Scientist: The target is the UPF0342 protein STH1710 from Bacillota, or possibly one domain of it: MYDHAHSLARALKESQEYKSFQAAREKIKGKPAAEQMIADFHKRQMELQAEVLQGKELTQEQKEGLERLYNVLIQDLDIRDYLMAEQRLGTLLSDVYKIIGEAVDVDLPFTK

The starting antibody Fv, with heavy (HC) and light (LC) chains each numbered sequentially, is: VH: EVQLVESGGGLVKPGGSLRLSCAASGYIGLLVETHWVRQAPGKGLEWIGYISFLIDKTHYNEKFKTRFTISVDKAKNSAYLQMNSLRAEDTAVYYCTRMHPLQPDREYWGQGTLVTVSS VL: DIQMTQSPSSLSASVGDRVTITCRASEDIRDYLAWYQQKPGKVPKLLIYDAAFLKTGVPSRFSGTGSGTDYTLTISSLQPEDVATYFCQQMASVPYTFGQGTKLEIK

Backbone model:
Amino acid sequence: MYDHAHSLARALKESQEYKSFQAAREKIKGKPAAEQMIADFHKRQMELQAEVLQGKELTQEQKEGLERLYNVLIQDLDIRDYLMAEQRLGTLLSDVYKIIGEAVDVDLPFTK
Amino acid sequence: EVQLVESGGGLVKPGGSLRLSCAASGYIGLLVETHWVRQAPGKGLEWIGYISFLIDKTHYNEKFKTRFTISVDKAKNSAYLQMNSLRAEDTAVYYCTRMHPLQPDREYWGQGTLVTVSS
Amino acid sequence: DIQMTQSPSSLSASVGDRVTITCRASEDIRDYLAWYQQKPGKVPKLLIYDAAFLKTGVPSRFSGTGSGTDYTLTISSLQPEDVATYFCQQMASVPYTFGQGTKLEIK
Repeated sequence: MYDHAHSLARALKESQEYKSFQAAREKIKGKPAAEQMIADFHKRQMELQAEVLQGKELTQEQKEGLERLYNVLIQDLDIRDYLMAEQRLGTLLSDVYKIIGEAVDVDLPFTK
Repeated sequence: EVQLVESGGGLVKPGGSLRLSCAASGYIGLLVETHWVRQAPGKGLEWIGYISFLIDKTHYNEKFKTRFTISVDKAKNSAYLQMNSLRAEDTAVYYCTRMHPLQPDREYWGQGTLVTVSS
Repeated sequence: DIQMTQSPSSLSASVGDRVTITCRASEDIRDYLAWYQQKPGKVPKLLIYDAAFLKTGVPSRFSGTGSGTDYTLTISSLQPEDVATYFCQQMASVPYTFGQGTKLEIK
């Protein structure tokens, strides 16, 4: 089992998604403002997601706040590149977990 | 599943106006963009502009900015293209598309609506 | 405005051939390039996004390569159903311009 898991990990590290993410991450290293803005965006997304999971409806102000933050972020091209690469890698990982979940006939809770 | 349906096309005389609608079925997520694209008969694709659906922020190809306006009605899950001072060269099939800007692989196209500008 | 120049404008090839279509941007577009297929009388269909990433459900004979200003769509083994017009679109900056299209036909 674990030998196969290590083989999968190596394949993921050789993926186009991972390589492009690493390149994008290197461009934002040493830019504390960019790193903070990305962290703030992710924190805001997590907070809104948590409210939705609790059955709450997002207010118009909350939705617009996230959209305004996004529009500020993408003015920095290195931040935009990072977010795009991060999303592609996230999709790859989600697809891998879905394949595993379907093969063993269980819902993996973190693939959502 | 998101489905987009354009409507409002038809025959109009030069100098006239039309409003195209793009009605969406399904959930409007966060960070959703609605784009308008046109294609003249037998010609290539031309990007018109987009709107960030929730905050009504628009971006235009300068070629159209003075004559075309993009807007949304959030309650109807719909976007609109208002076209004024129409000319013969505006004859085209007009498509709406919907996309998440961080997930370009999740792009949806409507079927298109034909606008004909003729005397 | 970023100009997108496709080459060739039209192409005729045999089933099984390797086909390449190129797209050149007037400035660096940071791999923000999409490839579309449009069959006669149909809406455009996304094949490849971000220069090299295949949309789910697109056959693996399609691939995208390139960087900076020069990008290539490749069909490794042409099939009869690949008869279409192909467009590139840059998504780097507004206006999100398309190439003029490449019409692909079977000999």

Colleague: None of these binders has been made or tested, so structures and outcomes alike are predictions.

Scientist: Is LC D50I harmful or helpful?

Colleague: Neither, by the prediction, so the starting design remains the running best. Aspartate forms a salt bridge with target R88, while isoleucine rests against target M84 and R88. The added nonpolar contact may offset the lost charge pair.

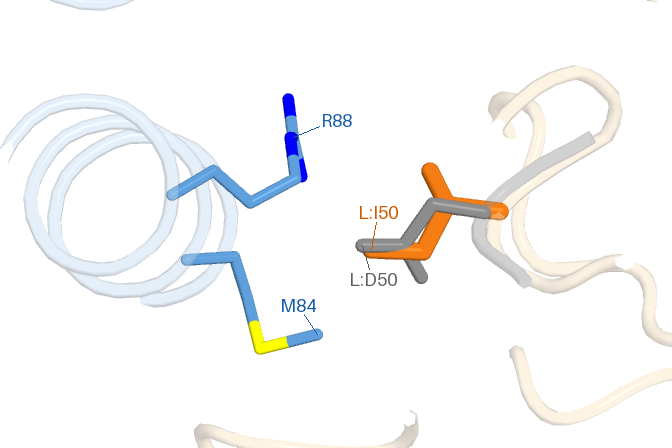
LC D50I is shown with the old side chain in gray, the new one in orange, and target M84 and R88 in blue. Dashes in these pictures mark polar contacts in a single prediction; the description keeps to bonds found in a majority of the models.

Scientist: Is LC F53Q an improvement or a regression in binding?

Colleague: A predicted regression. Phenylalanine lies against target Q16, E17 and R88, but glutamine keeps only R88, which also loses its contact with LC Y49. The broad ring probably covers this patch better.

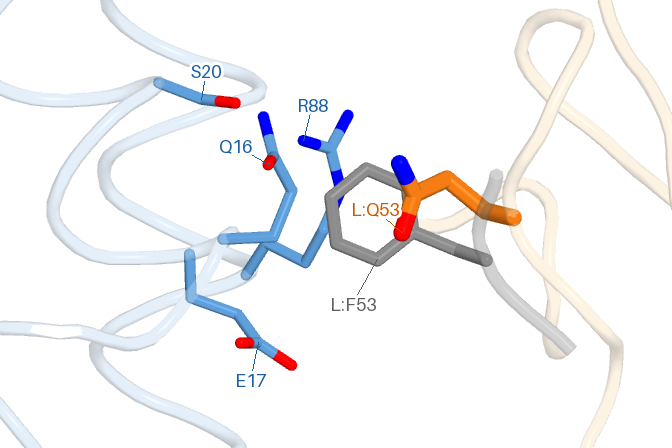
LC F53Q is shown with target Q16, E17, S20 and R88.

Scientist: Does LC R30Y with LC Y32V gain or lose affinity?

Colleague: It is predicted to lose a great deal. LC R30 pairs with target D78 and D81, while LC Y32 hydrogen-bonds to D81 and sits against target R80 and M84. The variant cannot be placed reliably, so its contacts are unknown, and this step alone cannot apportion the blame.

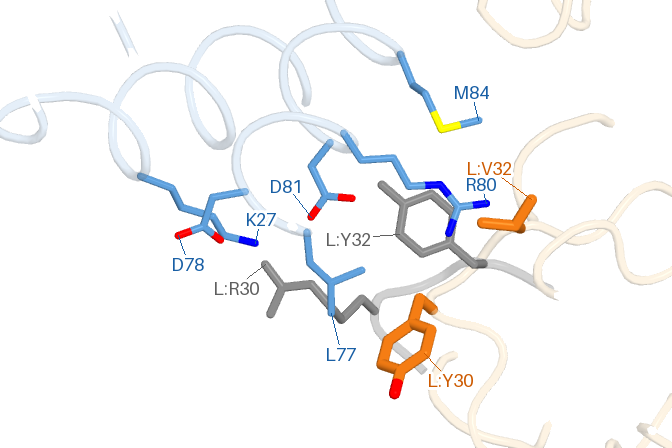
LC R30Y and Y32V are shown with target L77, D78, R80, D81 and M84.

Scientist: Would you rate HC P104L positive, negative or null for affinity?

Colleague: Null, as modelled, so proline stays. Both residues touch target M84, and the larger leucine finds no additional partner.

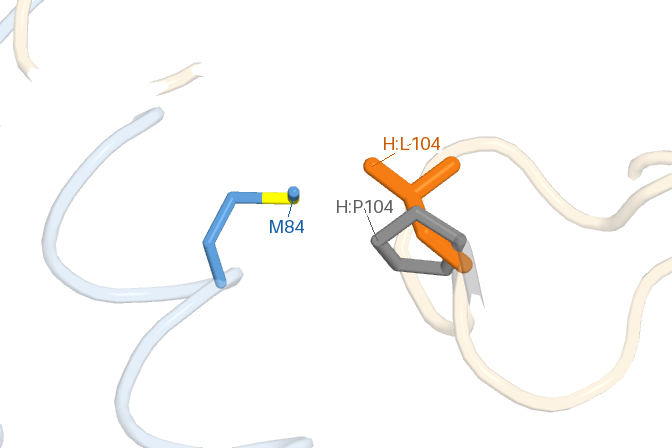
HC P104L is shown with target M84.

Scientist: I need a binder at least as good as the running best. Does HC L30W with LC F53R clear that bar?

Colleague: It is predicted to match it, and neither substitution is kept. Tryptophan retains leucine's contacts with target K63 and L66 and reaches target L58. Arginine trades the phenylalanine's packing for a salt bridge with target E17. Other contacts come and go, so the tie could hide opposing effects.

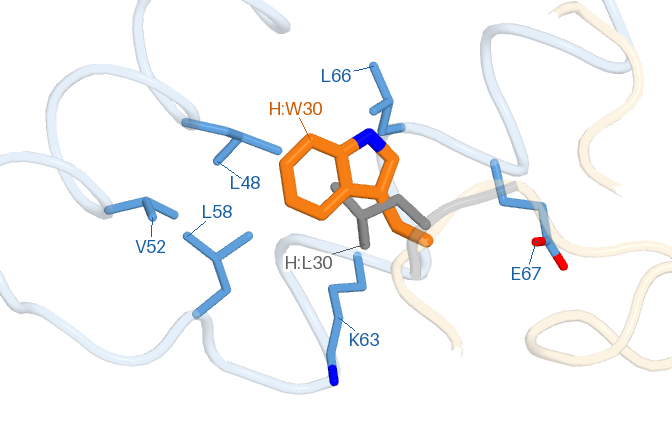
HC L30W is shown with target L48, V52, L58, K63, L66 and E67.

Scientist: Does LC R30Y alone help or harm?

Colleague: Neither, according to the prediction, and arginine stays. Tyrosine gives up the salt bridges with target D78 and D81, but still leans on target L77 and removes a positive charge near target K27. This suggests the earlier large loss comes from LC Y32V or from the combination.

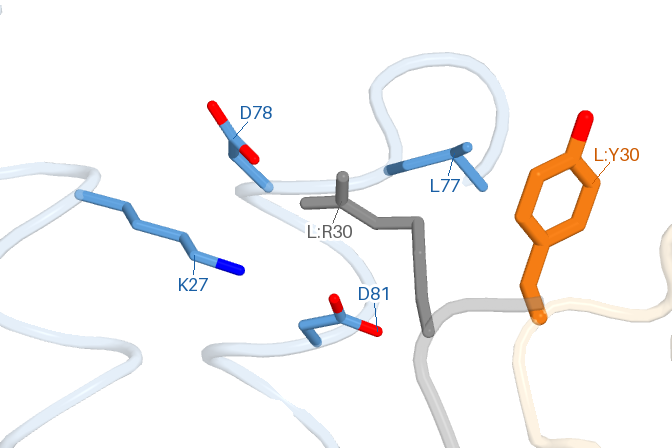
LC R30Y is shown with target K27, L77, D78 and D81.

Scientist: Does LC R30P improve on the running best or fall behind?

Colleague: It falls behind in predicted binding. Proline loses the same salt bridges as tyrosine and only grazes target L77. Reaching that leucine may matter more than charge, although proline could also constrain the loop.

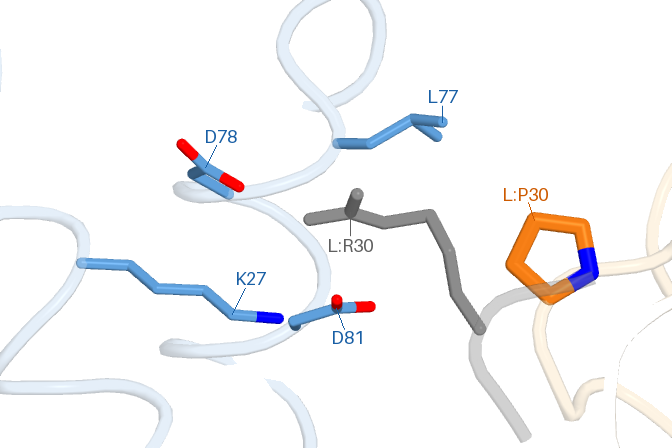
LC R30P is shown with target K27, L77, D78 and D81.

Scientist: Is affinity gained or lost with HC L30D plus LC R30A?

Colleague: Predicted affinity drops sharply. No dependable binding arrangement emerges, so only the old contacts offer clues. Aspartate would put a charge where leucine meets target K63 and the nonpolar L66, and alanine is probably too short for target L77, D78 and D81. Either or both could be responsible.

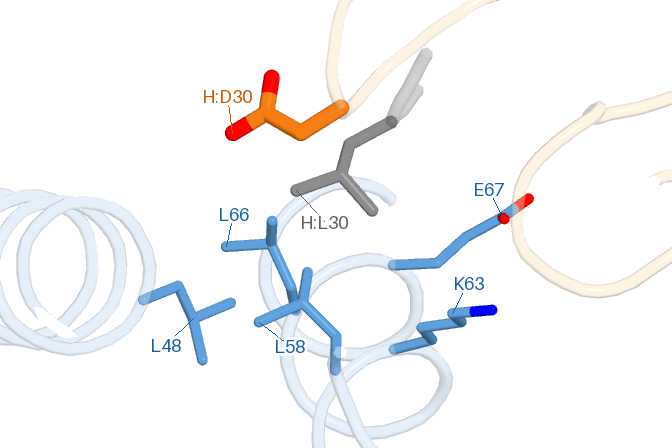
HC L30D is shown with target L48, L58, K63, L66 and E67.

Scientist: Rate HC S52R with HC D56E as positive, negative or null.

Colleague: Positive for predicted affinity, and this becomes the running best. Serine hardly reaches target E67, whereas arginine forms a salt bridge with it and lies against target Y70. Neither acid at HC 56 makes lasting contact with the target. Arginine looks like the explanation, but this step does not separate the substitutions.

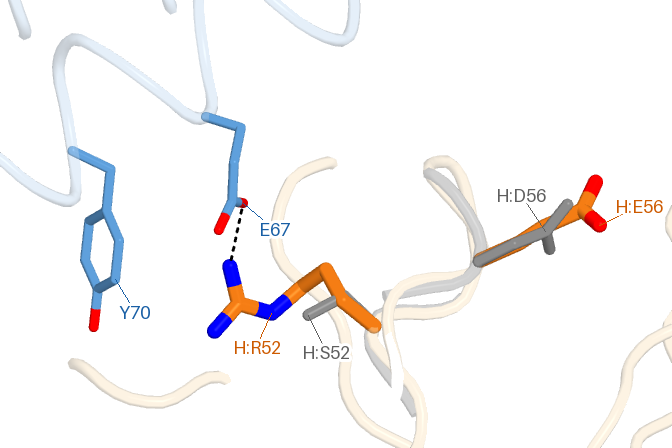
HC S52R and D56E are shown with target E67 and Y70, with the old binder overlaid on the new pose.

Scientist: Is HC R52E at least as good as that running best?

Colleague: Yes, it is modelled as about equal, though arginine stays. Glutamate replaces the salt bridge with a like charge near target E67, but hydrogen-bonds to target N71. Tolerance of this reversal suggests the bridge is dispensable.

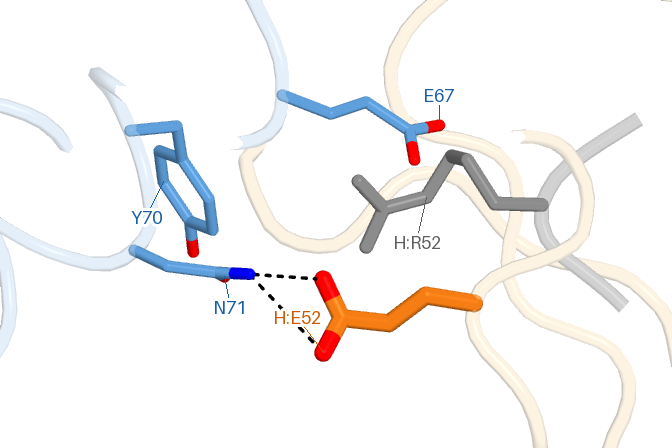
HC R52E is shown with target E67, Y70 and N71.

Scientist: Is HC P101L helpful or harmful?

Colleague: Neither, as computed, so proline remains. Both rest on target Y70. Elsewhere, HC K74 gains a salt bridge with target E64 and HC L54 meets target E67, while HC L102 loses target M84. These changes may cancel.

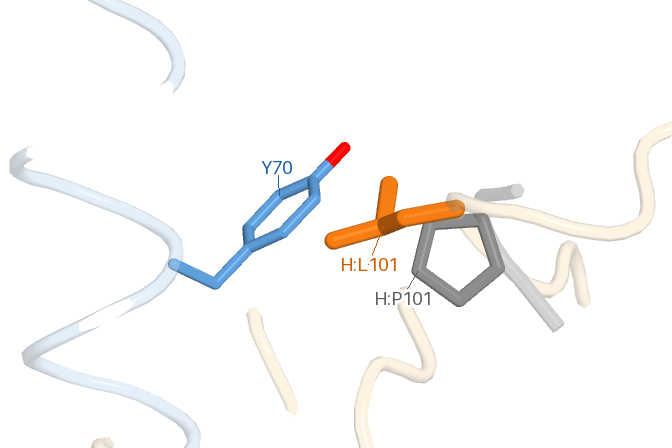
HC P101L is shown with target Y70.

Scientist: Is HC R52A an improvement or a regression?

Colleague: Predicted binding is on par, and the running best stands. Alanine gives up arginine's contacts and only brushes target E67 and N71, but the backbones of HC V32 and L54 now hydrogen-bond to E67, perhaps compensating. Since arginine, glutamate and alanine fare alike, the contacts leave the gain from HC S52R with D56E unexplained.

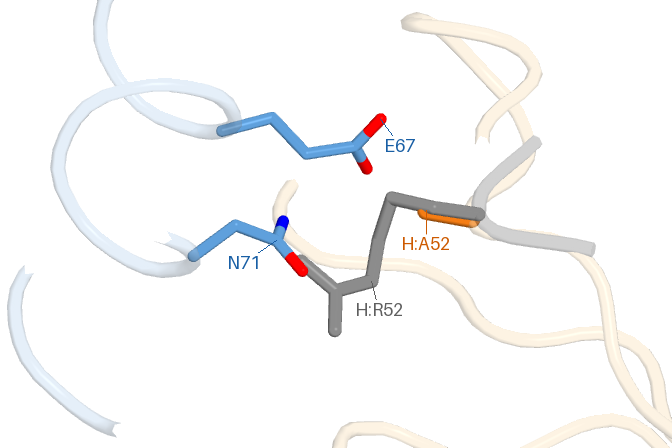
HC R52A is shown with target E67 and N71, with the old binder overlaid on the new pose.

Scientist: Does HC L102N with LC Y32I lose or gain affinity?

Colleague: A large loss is expected. Leucine nestles among target F41, Y70, L83 and M84, a hydrophobic patch that polar asparagine scarcely engages. Isoleucine keeps target R80 but lacks tyrosine's contact with M84 and its hydrogen bond to target D81. Both changes look costly, though neither is isolated.

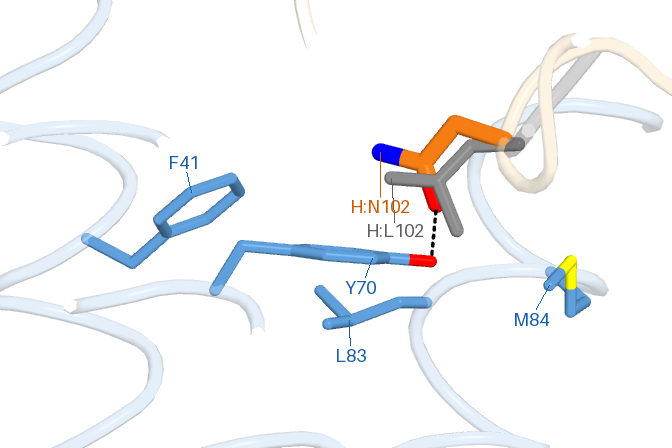
HC L102N is shown with target F41, Y70, L83 and M84.

Scientist: Is HC P101M with LC R30K positive, negative or null?

Colleague: Strongly negative for computed affinity. Methionine keeps proline's contact with target Y70 and adds a backbone hydrogen bond to it. Lysine preserves arginine's charge, yet loses target L77, D78 and D81 and settles on no partner. LC Y32 and F53 also shed contacts. A loosened light chain is a plausible cause, but either substitution could contribute.

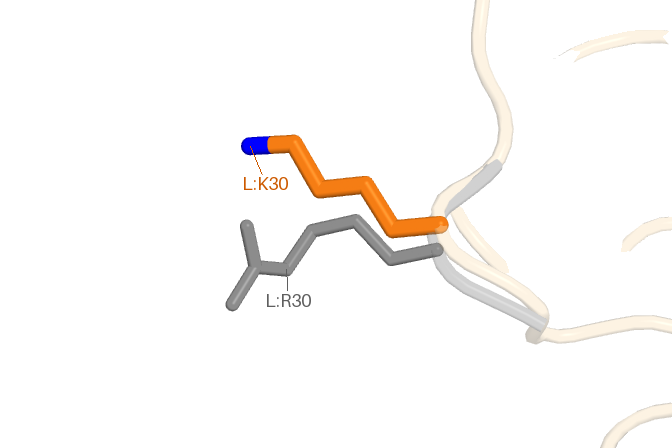
LC R30K is shown with the old binder overlaid on the new pose.

Scientist: Does HC I55L clear the bar set by the running best?

Colleague: Yes, it surpasses it in predicted binding and is carried forward. Isoleucine touches target K63 and E67, and leucine adds target E64. Neighbouring HC L54 also gains target L66 and E67. Moving the side chain's branch away from the backbone may let the loop fit this helix more closely.

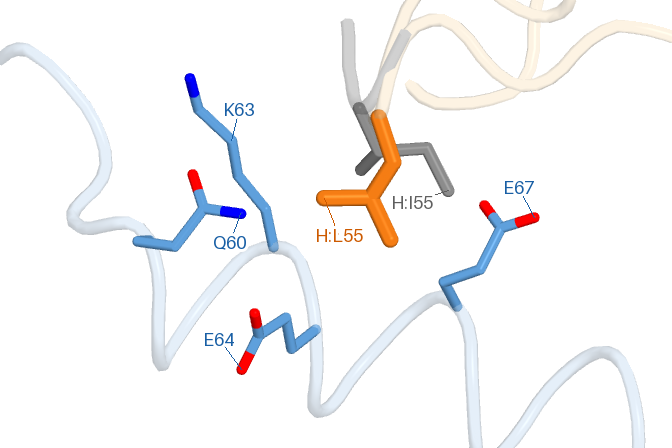
HC I55L is shown with target Q60, K63, E64 and E67.

Scientist: Is HC L55F with LC Y32F harmful or helpful?

Colleague: Very harmful, by the prediction. HC F55 reaches target L58 and L66 but leaves E64, and the binder shifts, with HC R52 and L54 losing contacts. LC F32, lacking the hydroxyl, loses the hydrogen bonds to target D81 as well as contact with target M84. The extra bulk, the missing hydroxyl or both may be responsible.

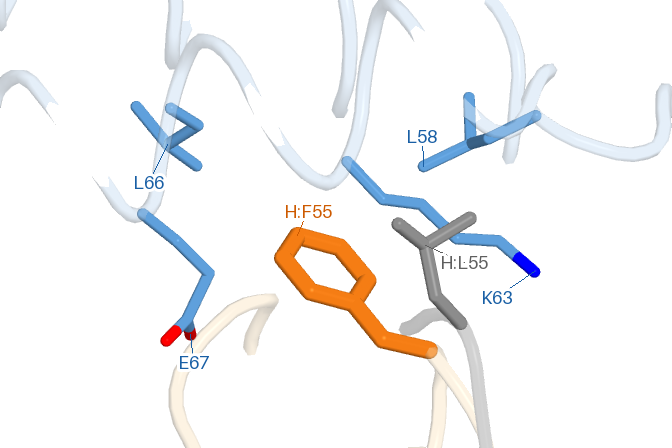
HC L55F is shown with target L58, K63, L66 and E67, with the old binder overlaid on the new pose.

Scientist: Which design is best overall?

Colleague: The one carrying HC S52R, I55L and D56E. It is predicted to bind far better than the start, with a confidently modelled interface: VH: EVQLVESGGGLVKPGGSLRLSCAASGYIGLLVETHWVRQAPGKGLEWIGYIRFLLEKTHYNEKFKTRFTISVDKAKNSAYLQMNSLRAEDTAVYYCTRMHPLQPDREYWGQGTLVTVSS VL: DIQMTQSPSSLSASVGDRVTITCRASEDIRDYLAWYQQKPGKVPKLLIYDAAFLKTGVPSRFSGTGSGTDYTLTISSLQPEDVATYFCQQMASVPYTFGQGTKLEIK

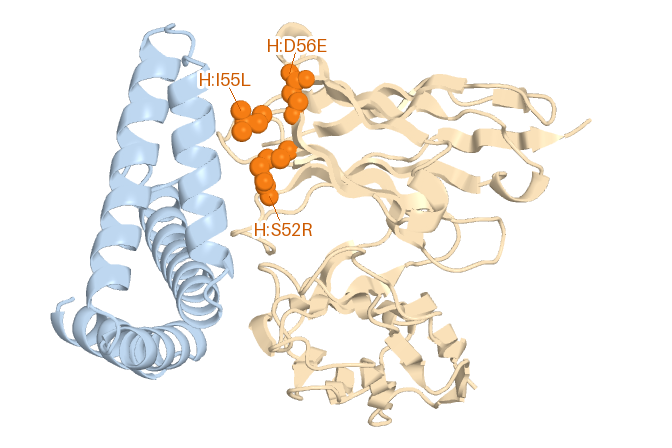
The final complex is shown with the target in pale blue, the binder in pale orange, and side chains that differ from the start as orange spheres.

Scientist: So what does this target want from a binder?

Colleague: The predictions favor nonpolar heavy-chain side chains fitted against its helices. HC L102 occupies the patch of target F41, Y70, L83 and M84, with HC L31 alongside, while HC L30, L54 and L55 cover the stretch from target K63 to E67. Leucine at HC 55 is the only gain traced to a single substitution. HC 52 accepts varied chemistry, and HC 101 and 104 take proline or leucine.

On the light chain, they favor tyrosine at 32, hydrogen-bonded to target D81, and arginine or tyrosine at 30, reaching target L77. At LC 53 they prefer phenylalanine to glutamine, against target Q16, E17 and R88.

They argue against proline at LC 30. Paired substitutions also cast doubt, less conclusively, on lysine or alanine there, aspartate at HC 30, asparagine at HC 102, phenylalanine at HC 55 and replacing LC Y32. Overall, close packing appears to matter more to predicted binding than any individual salt bridge.